The starting design is a 68-residue minibinder set against a largely helical site on a Thiaminase-2/PQQC domain-containing protein from Bdelloidea.

Target sequence: MPSFSASLSKDNLCEASSEHRFIQLASTGEITQEQFNKWLTQDYLFVNSYIRFGAHVLINAPRQDYKVLIKGLSALEEELNWFENKLKEKNISIKNIKPLSANLNYQHWLDDLMHTKKSYLSLITALYAIELCYYEAWKSVKNHDYQEYINRWGSEGFEQFIEQLRVTVDVASITASNNDKQDACQLWNDVMQLEIDFWNMTIDEKLE

Starting binder sequence: QDPKYLTKEQLEEVMALYSAFFKKKYSSSSGSSGNNIYDKLFLDDDDDLFDILDDEDAFYDYFDKYWN

The binder's first helix lays V14, L17, Y18 and F21 along the target stretch from E163 to I174. Its second helix brings I37, Y38, L41 and F42 against the target surface around K71, A75 and F161, and its fourth lies by target R63 and Q64. All structures and binding outcomes here are computer predictions, not measurements.

Each trial mutates the baseline, the best design so far. Mutations always name binder residues.

Q: What does S28K + D64Q do? S28, in a loop, grazes target E156, while D64 in the fourth helix has no lasting target contact.

A: Predicted binding is improved, and this becomes the baseline. K28 forms a salt bridge with target E159, and Q64 stays off the target. A positive charge plausibly suits this acidic patch, though neither mutation is tested alone.

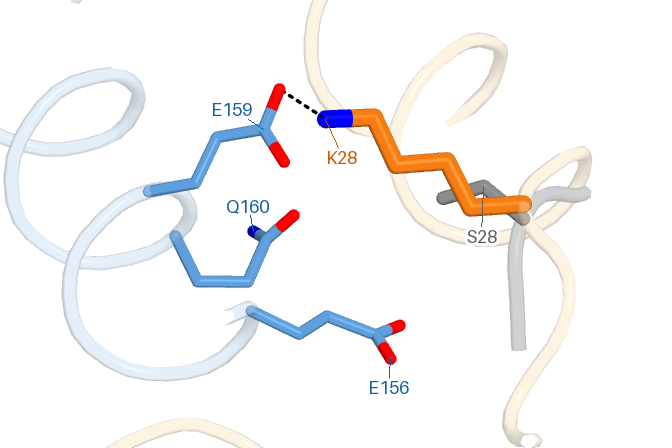
S28K near target E156, E159 and Q160, with the old side chain gray, the new one orange and target residues blue. These views use one predicted model apiece and draw its polar contacts as dashes; the description keeps to bonds found in a majority of the models.

Q: The loop residue D45 forms a salt bridge with target K71. What happens with D45K?

A: Predicted affinity increases, and the mutation is kept. K45 has no lasting target contact. Binder F42 gains contact with target Q160, while L43 loses it and the K28 salt bridge disappears. These contacts do not readily explain the gain.

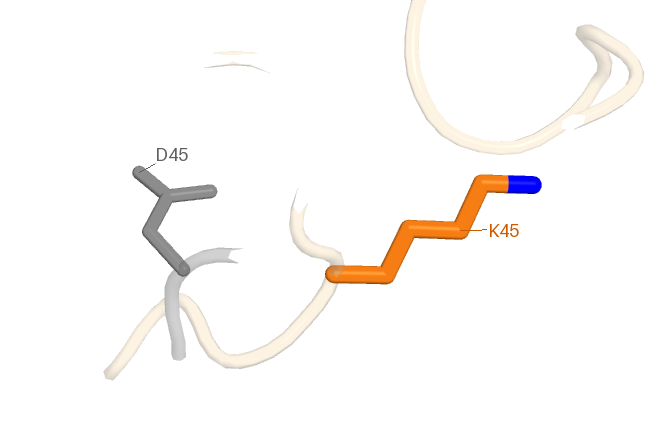
D45K, with the old binder overlaid on the new pose and no target residue close enough to draw.

Q: How does L41S + F42T + L43R fare? L41 touches target A75 and K71, hydrogen-bonding to the latter through backbone. F42 meets target K71, Q160 and F161, and L43 meets E156 and G157.

A: Predicted binding is much weaker. None of the new residues holds onto the target, and binder Y38 loses its hydrogen bond to target E79. Making this hydrophobic cluster polar probably removes a central anchor.

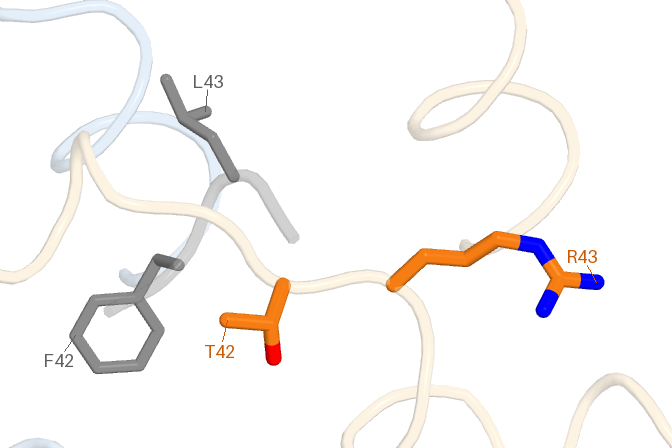
F42T and L43R, with the old binder overlaid on the new pose and no target residue within drawing range.

Q: What about L6S + L41V + F63L? L6 brushes target T175, L41 lies against K71 and A75, and F63 rests on Q64.

A: Predicted affinity decreases sharply. The binder repositions, with S6 and L63 off the target. V41 still touches target K71 but loses A75 and the backbone hydrogen bond. Valine's shorter reach may matter, but the other mutations could contribute too.

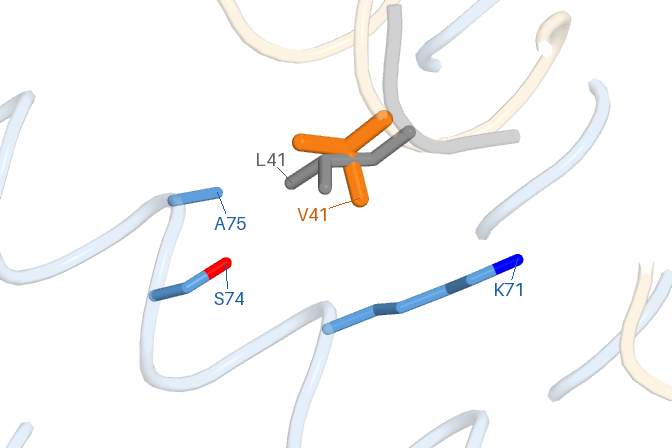
L41V beside target K71, S74 and A75.

Q: I37, early in the second helix, sits against target A75 and E78. What does I37P do?

A: Predicted binding is essentially unchanged, so the baseline stays. P37 touches the same residues. Proline is often tolerated in a helix's first turn, where its missing amide hydrogen costs little, and that may apply here.

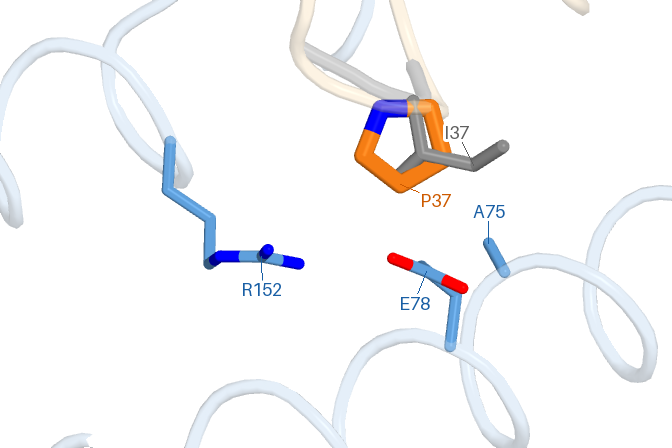
I37P with target A75, E78 and R152.

Q: K25, in the first helix, leans on target Q160. How does K25M compare?

A: Predicted binding is reduced. M25 only skims target Q160, and binder F42 also loses contact with it. Lysine's long chain and charged tip may suit this polar, acidic neighborhood better than methionine does.

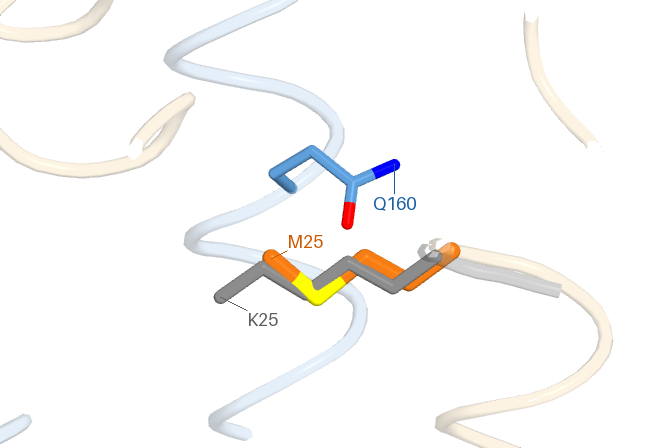
K25M next to target Q160.

Q: D48, in the third helix, makes no lasting contact with the target. What comes of D48E?

A: Predicted affinity is about the same, and the mutation is not kept. E48 also stays clear of the target, so lengthening the side chain while keeping its charge probably alters little.

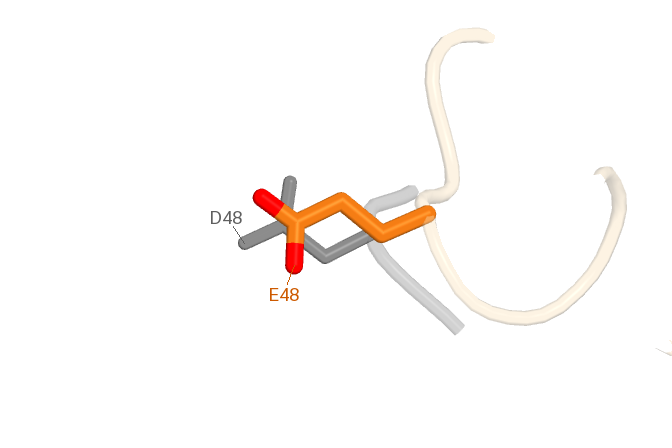
D48E, with no target residue near enough to show.

Q: What is the effect of K25L + F42L + Y62L? K25 touches target Q160, F42 touches K71, Q160 and F161, and Y62 touches Q64.

A: Predicted binding is far weaker. L25 keeps its contact, but L42 loses target K71 and L62 leaves Q64. Binder V14, L17 and Y18 also shed contacts. Losing aromatic bulk may loosen the fit, though this trial cannot separate the mutations.

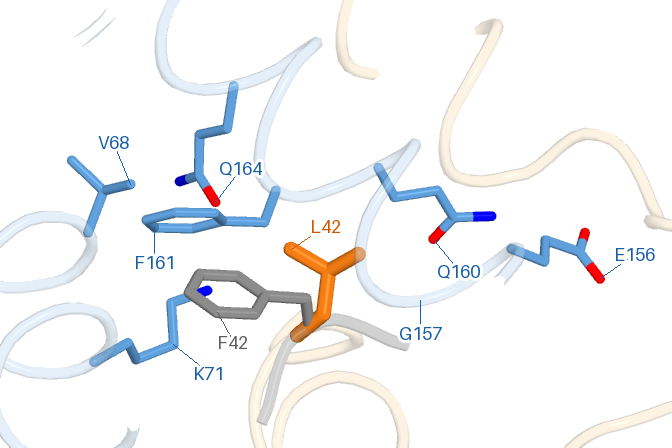
F42L among target residues including K71, Q160 and F161.

Q: Q10 rests on target I174, and F42 lies among target K71, Q160 and F161. What does Q10A + F42Q do?

A: Predicted affinity decreases greatly. A10 hardly reaches target I174, and Q42 retains only a faint contact with K71. Binder Y38 again loses its hydrogen bond. Polar glutamine is probably a poor substitute for the ring, although Q10A may add to the loss.

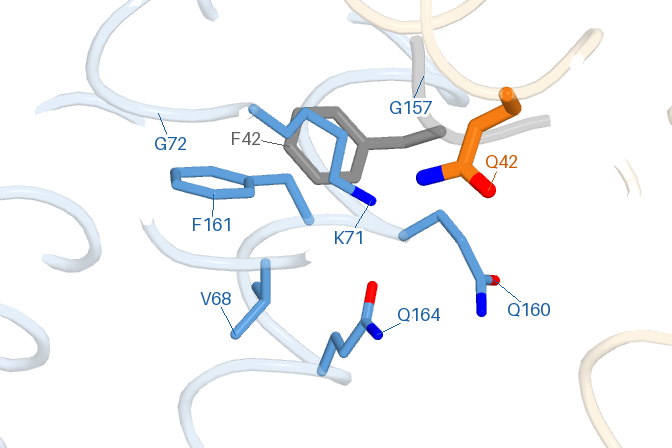
F42Q with nearby target residues, including K71, Q160 and F161.

Q: How does L49I + F63M + Y66N fare? L49 is off the target, F63 touches target Q64, and Y66 touches R63.

A: Predicted binding is stronger, and all three mutations enter the baseline. I49 and M63 lightly touch target Q64, N66 stays against R63, and binder W67 gains a hydrogen bond to target T175. The fourth helix may settle more favorably, but no single mutation can be credited.

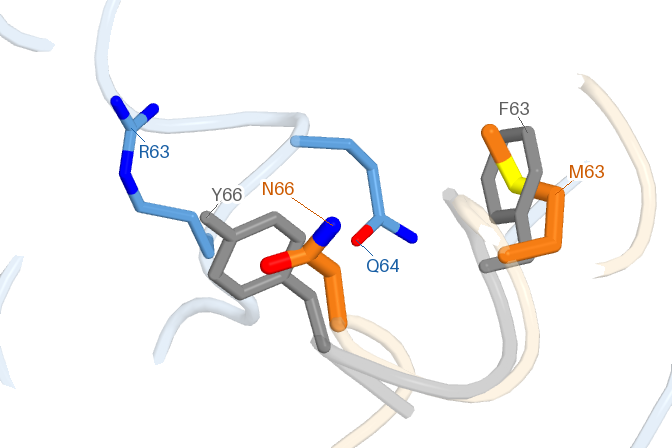
Y66N and F63M beside target R63 and Q64.

Q: V14 contacts target V171 and I174, while F21 covers target E163, Q164 and V167. What happens with V14R + F21K?

A: Predicted binding is greatly reduced, and the binder can no longer be placed reliably on the target. Both mutations put charge on the first helix's hydrophobic face, where burial against valine and isoleucine is probably costly.

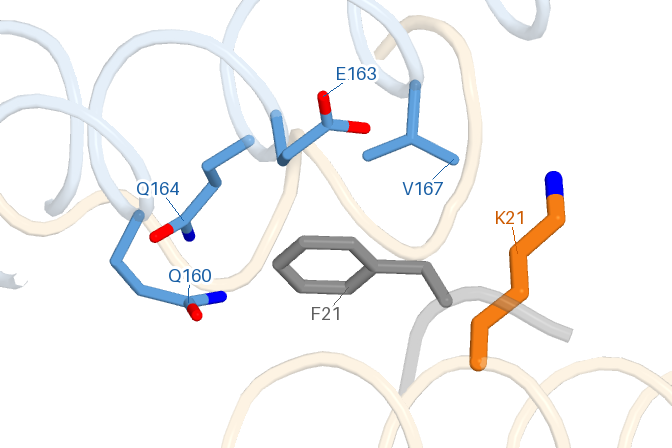
F21K, with the variant overlaid on the earlier pose, near target Q160, E163, Q164 and V167.

Q: What about F21Y + N66Y? F21 lies across target E163, Q164 and V167, and N66 sits against R63.

A: Predicted affinity decreases steeply. Y21 touches the same residues as before, and Y66 keeps target R63 while adding a backbone-to-backbone hydrogen bond with it. The contacts offer no clear explanation.

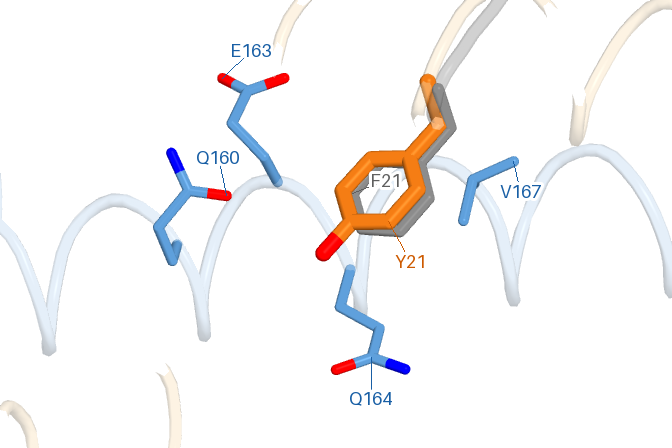
F21Y against target Q160, E163, Q164 and V167.

Q: What does N66Y do by itself, at the position touching target R63?

A: Predicted binding is effectively unchanged, and the baseline keeps N66. Y66 also rests on target R63. This points to F21Y as the cause of the previous loss, perhaps because its hydroxyl is poorly accommodated. It also suggests that Y66N was not the main source of the earlier gain.

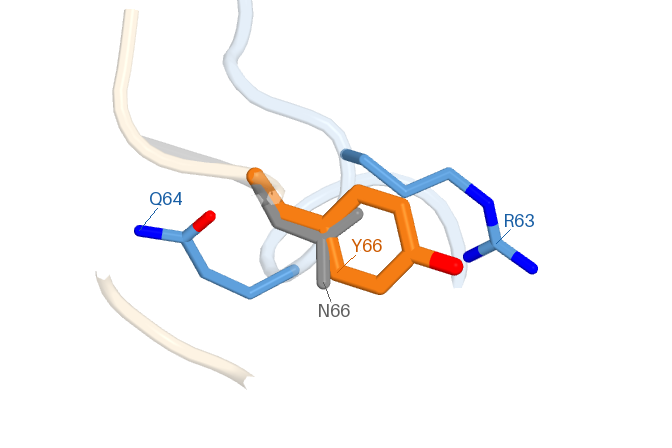
N66Y near target R63 and Q64.

Q: How does F21W + F59L + N66Y compare? F21 meets target E163, Q164 and V167, F59 has no lasting target contact, and N66 meets R63.

A: Predicted binding is much weaker. The binder sits differently, with all the mutated residues off the target and the first helix losing contacts at target V171 and I174. Tryptophan may be too large for the site, or F59L may disturb the binder's own fold.

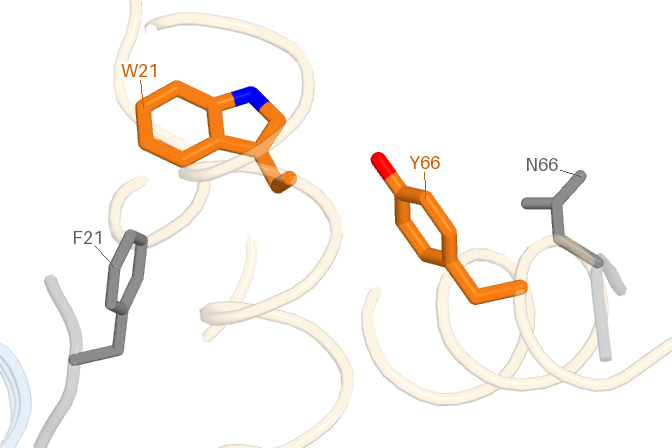
F21W and N66Y, with the old binder overlaid on the new pose and no target residue close enough to show.

Q: F42 nestles against target K71, Q160 and F161. What is the effect of F42L alone?

A: Predicted affinity decreases substantially. L42 touches only target Q160. Hydrophobicity alone seems insufficient: the broad ring probably spans the space between target F161 and the hydrocarbon stem of K71. This fits the losses in the combinations carrying threonine, leucine or glutamine here.

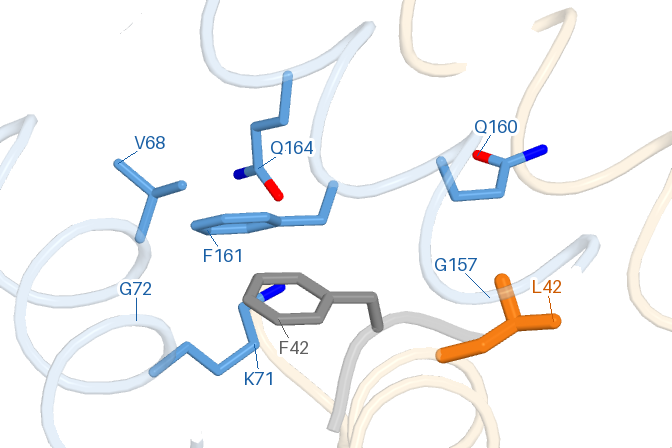
F42L surrounded by target residues including K71, Q160 and F161.

Q: What does L6Y + V14F + N66D do? L6 grazes target T175, V14 sits against V171 and I174, and N66 touches R63.

A: Predicted binding is severely reduced, and no dependable bound arrangement emerges. Phenylalanine may crowd a spot sized for valine, as arginine may have done, but neither V14 mutation is tested alone.

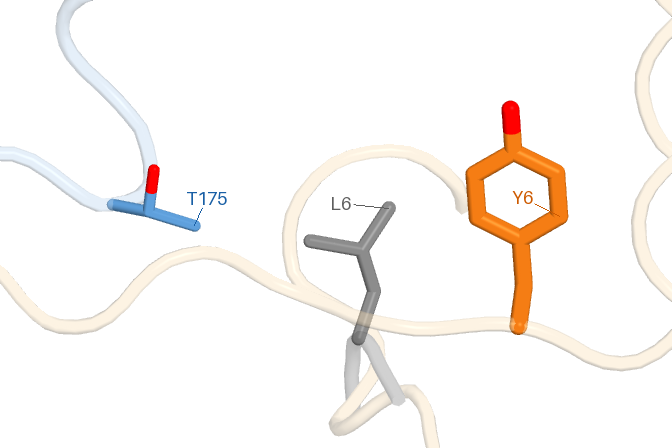
L6Y near target T175, with the variant overlaid on the earlier pose.

Q: In the present baseline, D48 lightly brushes target K67. What happens with D48Q?

A: Predicted binding is about level, so the baseline stands. Q48 has no lasting target contact. Together with D48E, this suggests that neither the charge nor the exact length of this side chain matters much.

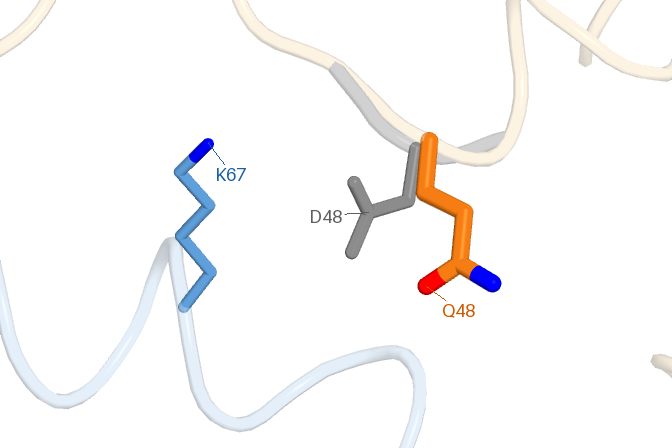
D48Q near target K67.

The best design overall carries S28K + D45K + L49I + F63M + D64Q + Y66N. Its predicted binding is much stronger than the starting design's, and its interface is modelled with confidence.

Final binder sequence: QDPKYLTKEQLEEVMALYSAFFKKKYSKSSGSSGNNIYDKLFLDKDDDIFDILDDEDAFYDYMQKNWN

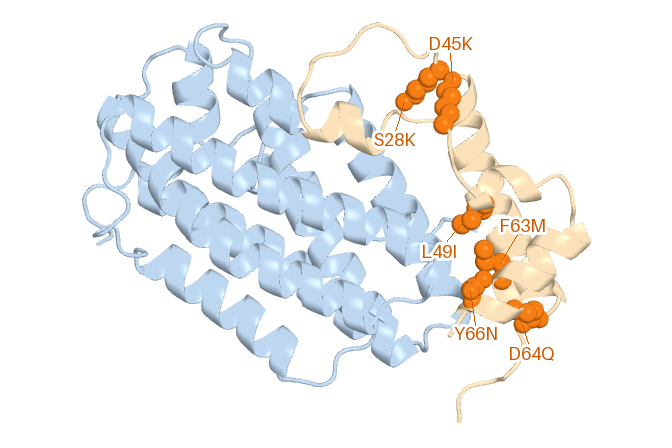
The final complex, with the target pale blue, the binder pale orange and side chains that differ from the start as orange spheres.

For this target, the predictions favor two hydrophobic contact areas. In the binder's second helix, keep phenylalanine at 42 against target K71, Q160 and F161, the best-supported requirement. Beside it, retain L41 and L43, although these are only changed in combinations. Y38, never mutated, appears to contribute both ring contacts and a hydrogen bond to target E79.

In the first helix, the predictions favor phenylalanine at 21 over target V167, compact hydrophobic V14 with L17 against target V171 and I174, and lysine at 25 near target Q160. Avoid charge or extra bulk at 14 and 21, smaller or polar residues in the 41–43 cluster, and methionine at 25.

The edges allow more freedom. Binder position 37 accepts proline, 48 accepts glutamate or glutamine, and 66 accepts asparagine or tyrosine. At 45, lysine is favored even though it gives up a salt bridge, so a contact seen in a model is not necessarily one worth preserving.